Student: The target is an anti-sigma factor antagonist from an Acidobacteriota bacterium.

Target sequence: MGLSASLIHLNHTCEVSPLRRNRAGSKEPKLKLSLETRRSGNVMIIHCEGRIVYRDEAAALSRVVGEALQDTREVILDFEGVESLDSAGLGELVLAHMSAEGQGKSVKLSGAQPHVRELLELTNLSSVFELYPSLEDAIETGDEFAPMI

Starting minibinder: SRERARRAARILRSFFRLEPGVDIGYDPSLSDEENEDRLIALVRSGEADRIFREAAREAGTPDYLVRQIQTMIDHVRALAA

Predicted structure:
């Protein structure tokens, strides 16, 4: 029953369905990853809550970022609520960064928790991303007076 | 464009080390830029693709991760063109 697509049309919230993944054994409740977009000036902010792991959750991140990049040249991923990130999630984050860079656009990360920052350091990716301690810091830096319309 | 290709190569090397855990075209006696250029050359020739696919097969890397990293390889190739 295709439910996930209808959520994309409401307030840019994307709920990733784990239907194929954990039907048999997972106790995981309703939301493994919640992605909520909002515009702030010339920047699209994506509030990420939960786990950016496995195939479906990780791919949803790339899809939502790709859609945001259609509407703006700068995306901020608010990672304050991100509790878990595996290699697939890290890979999709990197693909989103590469895609934005190829278009002359940018993807920034804000509020990454200590263990996420440690993962980025251990994989030598901490210098690749524009990391900010908080969403407020990222917005202040990326909120330019560029009239897009 | 060359600087973007080197940055992408650095990223790609990190993922090779993460999944499936290989170090393609890396020489610790060379500078970072030299190693990035070596990886770019291996990507342009298709040799990085071959080495990665063989390592992924041996490690049992899930198909979706193989495709993800192959996309990174393709990105490096496009930037180096």
């Amino acid at each position: 029953m295709g439910l996930s697509a209808s959520l994309i049309h409401l307030n840019h919230t994307c709920e990733v369905s784990p239907l194929r993944r954990n039907r048999a054994g997972s106790k995981e409740p309703k939301l493994k990853l919640s992605l909520e977009t909002r515009r702030s000036g010339n920047v699209m902010i994506i509030h990420c809550e939960g786990r950016i792991v496995y195939r479906d959750e990780a791919a949803a991140l790339s899809r939502v970022v790709g859609e945001a990049l259609q509407d703006t040249r700068e995306v901020i991923l608010d990672f304050e609520g991100v509790e878990s990130l595996d290699s697939a999630g890290l890979g999709e984050l990197v693909l989103a960064h590469m895609s934005a860079e190829g278009q002359g656009k940018s993807v920034k990360l804000s509020g990454a928790q200590p263990h996420v920052r440690e993962l980025l350091e251990l994989t030598n990716l901490s210098s690749v991303f524009e990391l900010y301690p908080s969403l407020e810091d990222a917005i202040e830096t990326g909120d330019e007076f560029a009239p897009m319309i | 464009s060359r600087e973007r290709a080197r940055r992408a190569a650095r990223i790609l090397r990190s993922f090779f080390r993460l999944e499936p855990g290989v170090d393609i075209g890396y020489d610790p006696s060379l500078s970072d830029e030299e190693n990035e250029d070596r990886l770019i050359a291996l990507v342009r020739s298709g040799e990085a693709d071959r080495i990665f696919r063989e390592a992924a097969r041996e490690a049992g890397t899930p198909d979706y991760l193989v495709r993800q990293i192959q996309t990174m390889i393709d990105h490096v190739r496009a930037l180096a063109a």

Tutor: All structures and outcomes here are computed, and none has been checked by experiment.

Student: The first round changes the binder's Arg4 to Ser, Thr71 to Leu and Met72 to Thr. What happens?

Tutor: This is expected to reduce affinity sharply, so the starting design remains the parent. In the parent, Arg4 on helix 1 touches target Glu101, while on helix 4, Thr71 meets target Leu95 and Met72 lies against target Gly91 and Leu95. The variant has no reliable placement. Short, branched threonine may not fill methionine's space.

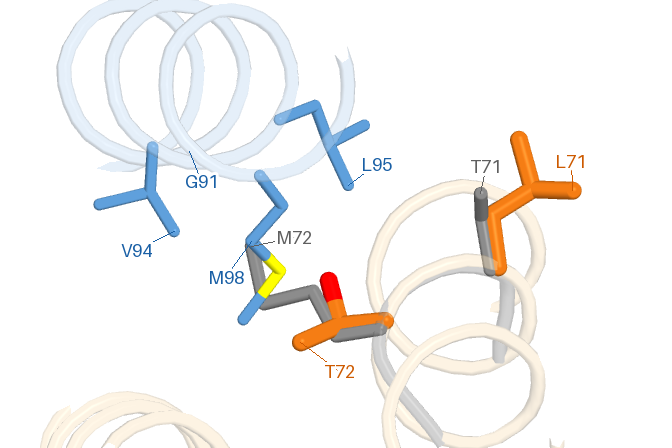
Met72 to Thr and Thr71 to Leu, overlaid on the parent's pose near Gly91 and Leu95, with old side chains gray, new ones orange and target residues blue. In every panel, a dashed line is a polar contact in that particular model; the discussion ignores those that don't recur across predictions.

Student: What about Ile11 to Leu, Phe15 to Val and Leu65 to Tyr?

Tutor: They are predicted to be strongly deleterious, and the binding mode becomes uncertain. Ile11 normally nestles among target Val94, Met98, Leu125 and Val128, Phe15 covers target Leu90, Gly91, Val94 and Leu125, and Leu65 touches target Ala88. The replacements are still largely hydrophobic, which suggests that size and shape matter too.

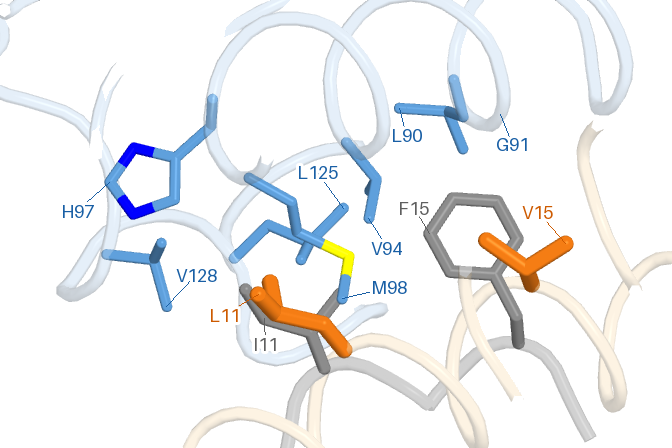
Ile11 to Leu and Phe15 to Val beside target Leu90, Val94, Met98 and Leu125.

Student: And Phe52 to Leu with Thr71 to Arg?

Tutor: That pair is expected to enhance affinity, and it becomes the parent. Arg71 keeps threonine's contact with target Leu95 and adds a salt bridge to target Glu92, plausibly because its long chain can cross a hydrophobic surface and still reach an acid. Binder Tyr64 also gains a hydrogen bond to Glu92, though Phe15 loses some packing. Position 52, on helix 3, has no persistent target contact either way, but an indirect contribution remains possible.

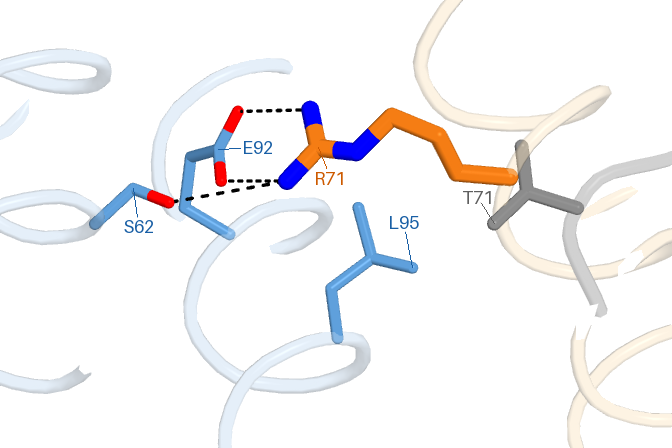
Thr71 to Arg with target Ser62, Glu92 and Leu95.

Student: How do Arg7 to Leu, Ser14 to Ala and Pro62 to Ser fare?

Tutor: A large drop in affinity is predicted. Leu7 gives up arginine's salt bridge to target Glu101 and only grazes target Val128. Ser14 rested against target Leu125, whereas Ala14 just skims target Thr123. Loop position 62 stays at the fringe of target Tyr54. Phe15 recovers its packing, apparently too little to offset the looser hold elsewhere on helix 1.

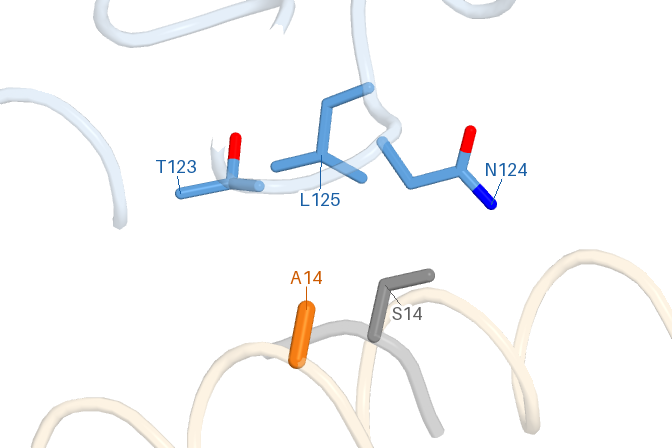
Ser14 to Ala near target Thr123, Asn124 and Leu125.

Student: Suppose we take Tyr26 to Phe, Leu65 to Asp and Arg71 to Thr.

Tutor: The combination is predicted to be deleterious. Thr71 still meets target Leu95, but the salt bridge to target Glu92 disappears. Asp65 hardly reaches target Ala88, a nonpolar neighbor that probably suits leucine better. Loop residue 26 makes no lasting target contact before or after.

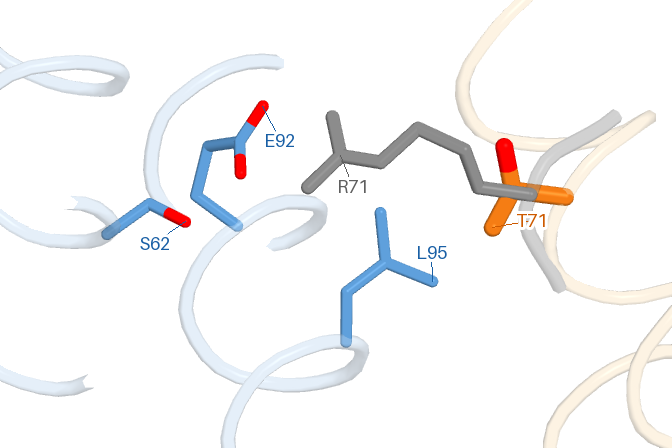
Arg71 to Thr beside target Glu92 and Leu95.

Student: Next come Arg4 to Asn and Met72 to Arg.

Tutor: Affinity is expected to fall steeply, with no dependable bound arrangement. Arg4 only brushes target Glu101 in this parent, but Met72 sits among target Gly91, Val94, Leu95 and Met98. Burying a charge in that oily patch is the likelier problem.

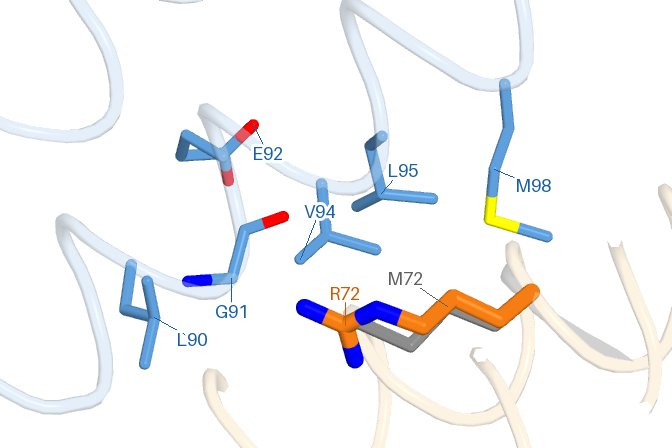
Met72 to Arg, overlaid on the parent's pose, among target Gly91, Val94, Leu95 and Met98.

Student: What follows from Arg7 to His and Gln68 to His?

Tutor: These are predicted to be highly deleterious, leaving the complex poorly defined. Besides Arg7's salt bridge to target Glu101, they disturb Gln68, which lies along target Gly91 and Leu95 and hydrogen-bonds to target Glu92 and the backbone of target Ala88. A rigid histidine ring may be unable to copy that flexible amide's geometry.

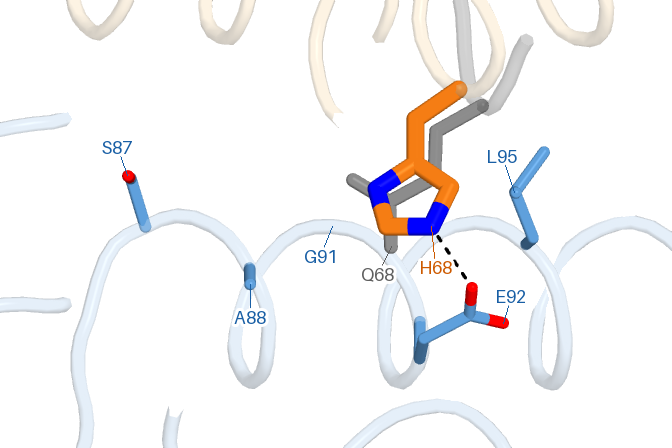
Gln68 to His near target Ala88, Gly91 and Glu92.

Student: How about Ile11 to Lys, Tyr64 to Phe and Met72 to Tyr?

Tutor: Much lower affinity is expected, and the binder finds no convincing position. Lys11 brings charge to the site by target Val94, Met98 and Val128, and Tyr72 may crowd methionine's niche. Tyr64 hydrogen-bonds to target Glu92 and the backbone of target Ala59, and phenylalanine lacks its hydroxyl. Any of these could be responsible.

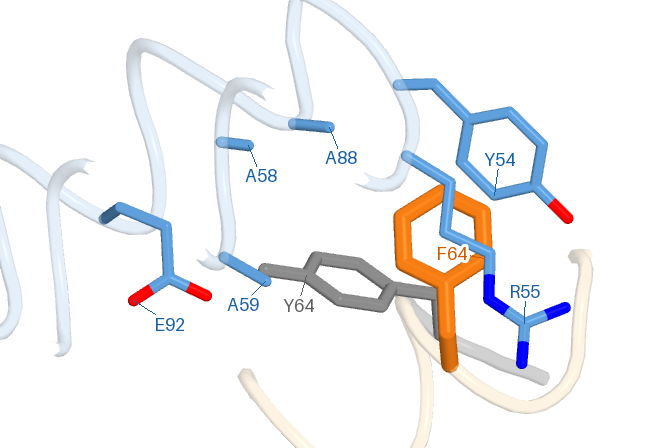
Tyr64 to Phe, overlaid on the parent's pose, near target Tyr54, Ala59 and Glu92.

Student: And Arg71 to Pro with His75 to Tyr?

Tutor: The predicted effect is deleterious. Tyr75 retains histidine's contact with target Met98, reaches target Gly102 and hydrogen-bonds to target Glu101. However, Pro71 touches target Leu95 without bridging to Glu92, and binder Tyr64 and Leu65 lose some packing. Proline may distort helix 4, masking any gain from tyrosine.

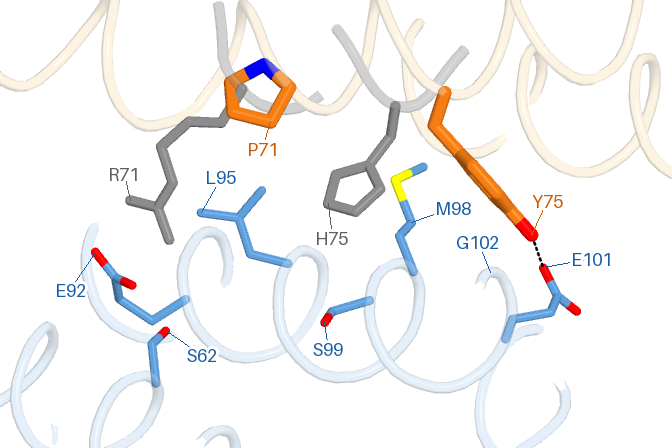
His75 to Tyr and Arg71 to Pro along target Glu92, Leu95, Met98 and Glu101.

Student: What do Arg7 to Met and Leu18 to Lys do?

Tutor: They are expected to reduce affinity. Met7 trades the salt bridge with target Glu101 for contact with target Val128. Leu18, on helix 1, leaned on target Ile8 and Ser87, while Lys18 scarcely reaches Ser87. That spot may prefer a nonpolar side chain.

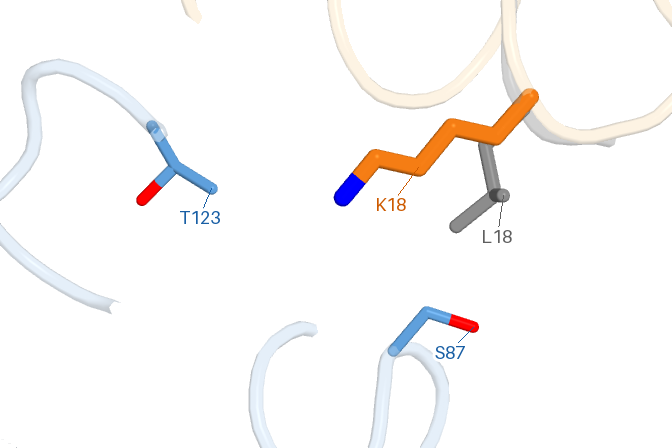
Leu18 to Lys near target Ser87 and Thr123, with the old binder overlaid on the new pose.

Student: Now consider Arg7 to Asn, Glu19 to Thr and Gln68 to His.

Tutor: The prediction is severely deleterious, with no trustworthy docking. Loop residue Glu19 only skirted target Ser87, so suspicion falls on losing Arg7's salt bridge and Gln68's hydrogen bonds. Both His68 variants also replace Arg7, so those effects cannot be separated.

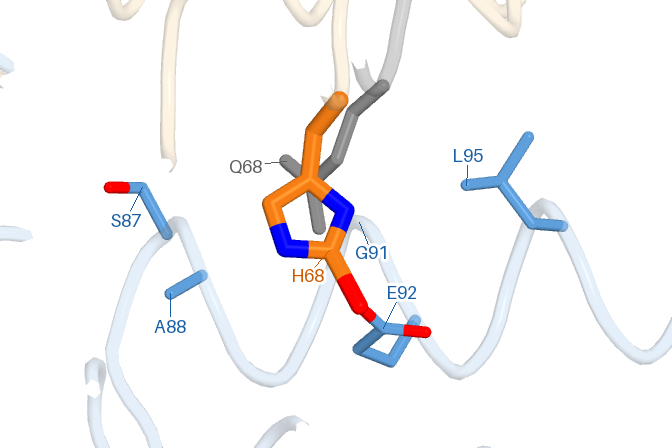
Gln68 to His beside target Ser87, Ala88 and Glu92.

Student: What of Arg4 to Ala, Gln68 to Leu and Met72 to Gln?

Tutor: These are expected to reduce affinity greatly, and the placement is again unresolved. Arg4's contact was marginal, but the other mutations reverse helix 4's pattern. Leu68 cannot make glutamine's hydrogen bonds to target Ala88 and Glu92, while Gln72 puts an amide where methionine met target Val94 and Leu95. Both look like chemical mismatches.

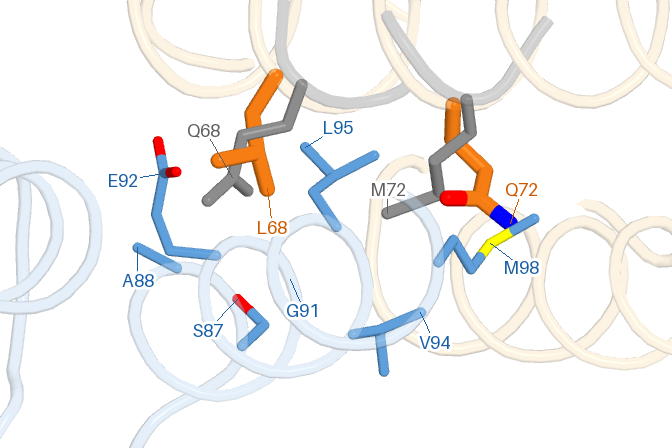
Gln68 to Leu and Met72 to Gln facing target Ala88, Glu92, Val94 and Leu95.

Student: How does the design respond to Ala5 to Leu, Pro62 to Asp and His75 to Tyr?

Tutor: This set is predicted to be beneficial and is carried forward as the parent. Where Pro62 only grazed target Tyr54, Asp62 rests against it and forms a hydrogen bond. Tyr75 keeps the contact with target Met98 and hydrogen-bonds to target Glu101, this time with Arg71 intact. Phe15 regains contact with target Val94 and Leu125, while position 5 stays off the interface. Both new hydrogen bonds plausibly help, though neither is tested alone.

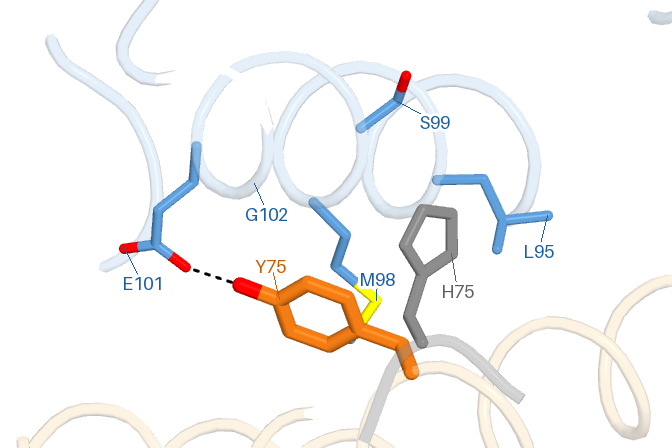
His75 to Tyr beside target Met98 and Glu101.

Student: What happens with Arg7 to Lys, Asp62 to Glu and Tyr64 to Trp?

Tutor: Affinity is expected to decline. Arg7 touches target Val128 in this parent, and Lys7 adds bonds to target His97 and Glu101. But Glu62 loses aspartate's hold on target Tyr54, and Trp64, though still against target Ala88, lacks tyrosine's hydrogen bonds to target Ala59 and Glu92. Tyr75's bond to Glu101 goes too. Even similar side chains seem to miss the required geometry.

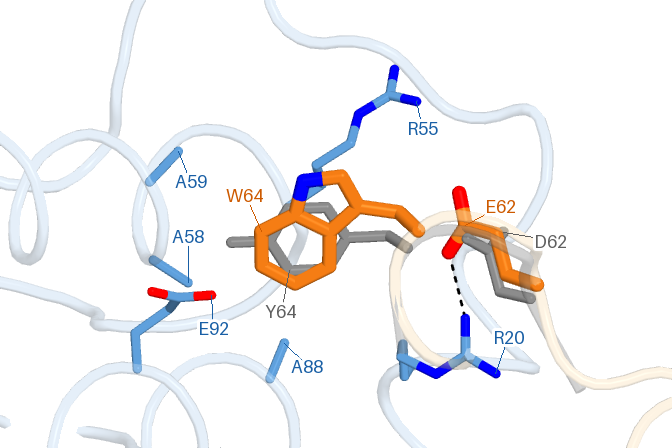
Tyr64 to Trp and Asp62 to Glu near target Arg55, Ala59 and Glu92, with the old binder overlaid on the new pose.

Student: And Gln68 to Met, Met72 to Phe and Tyr75 to Leu?

Tutor: Together they are predicted to be deleterious. Met68 stays against target Ala88 and Gly91 without glutamine's hydrogen bonds. Phe72 keeps most of methionine's neighbors but loses target Met98, and Leu75 touches Met98 without bonding to target Glu101. Hydrophobic contact apparently cannot replace these polar links.

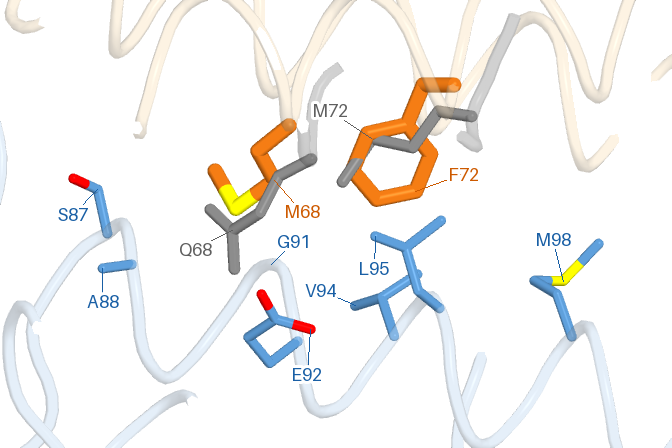
Gln68 to Met and Met72 to Phe along target Ala88, Gly91, Val94 and Leu95.

Student: What about Arg4 to Lys, Arg7 to Met and Gln68 to Met?

Tutor: The expectation is reduced affinity. Lys4 has less contact with target Glu101 than arginine did, and Met7 preserves the contact with target Val128. Met68 again forfeits the hydrogen bonds to target Ala88 and Glu92, and Tyr75's bond to Glu101 disappears. A new bond from binder Glu19 to target Ser87 seems insufficient compensation.

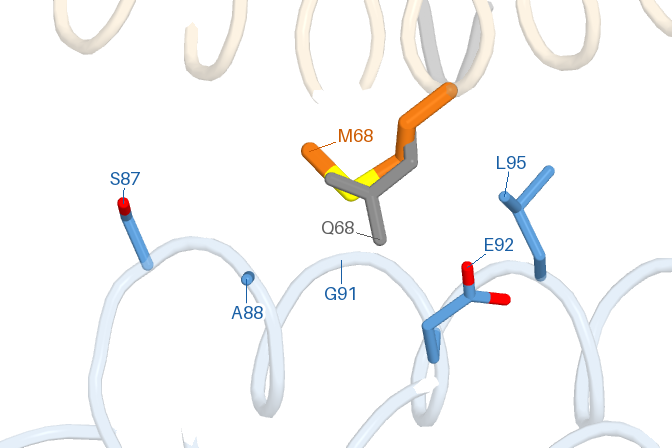
Gln68 to Met near target Ala88, Gly91 and Glu92.

Student: How do Phe15 to Met, Tyr64 to His and Arg71 to Met turn out?

Tutor: They are predicted to be strongly deleterious. Of phenylalanine's target partners, Met15 retains only Val94, and binder Ile11 loses packing as well. His64 still bonds to target Glu92 but no longer reaches target Tyr54 or Ala59. Met71 touches target Leu95 without the salt bridge. Weakening both helices probably outweighs the new contacts at binder Ser14 and Leu18.

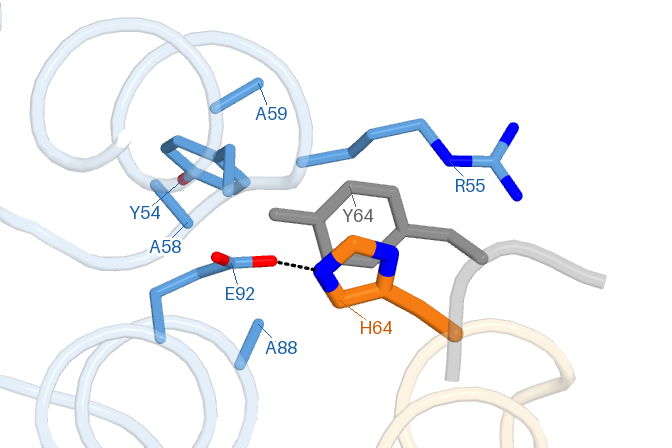
Tyr64 to His among target Tyr54, Arg55, Ala59 and Glu92.

Student: And Ser14 to Gln, Glu19 to Asp and Val22 to Ile?

Tutor: These are expected to enhance affinity, so they are kept. Ser14 only brushed target Thr123, whereas the longer Gln14 lies against it and hydrogen-bonds to its backbone. Asp19 gives up a faint contact with target His12, and loop position 22 has no stable target contact either way. Gln14 is the likeliest contributor, although it is not isolated.

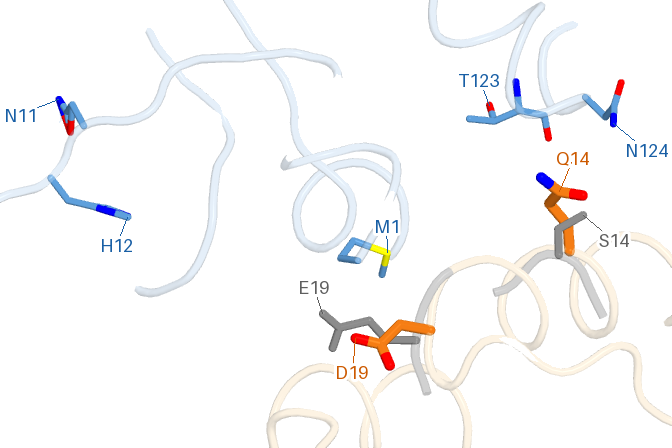
Ser14 to Gln and Glu19 to Asp with target His12, Thr123 and Asn124.

Student: Which design is best overall?

Tutor: That one, with a confidently modelled interface and predicted affinity far above the start. It combines Ala5 to Leu, Ser14 to Gln, Glu19 to Asp, Val22 to Ile, Phe52 to Leu, Pro62 to Asp, Thr71 to Arg and His75 to Tyr.

Final sequence: SRERLRRAARILRQFFRLDPGIDIGYDPSLSDEENEDRLIALVRSGEADRILREAAREAGTDDYLVRQIQRMIDYVRALAA

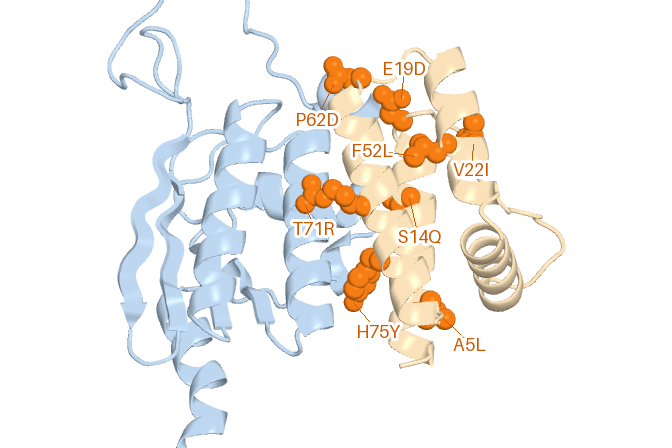
The final complex, with the target pale blue, the binder pale orange and side chains that differ from the start as orange spheres.

Student: So what does this target want from a binder?

Tutor: The predictions favor a hydrophobic core of binder Ile11, Phe15 and Met72 over the target patch around Val94, Leu95, Met98 and Leu125, with Leu65 against target Ala88. Around it they favor polar side chains of the right reach. Binder Tyr64, Gln68 and Arg71 converge on target Glu92, Arg7 and Tyr75 engage target Glu101, Asp62 meets target Tyr54, and Gln14 reaches target Thr123's backbone.

Since mutations always come in groups, the warnings are inferences. The predictions argue against charging or reshaping the core, putting proline in helix 4, and replacing the hydrogen-bonding and salt-bridging residues with purely hydrophobic ones.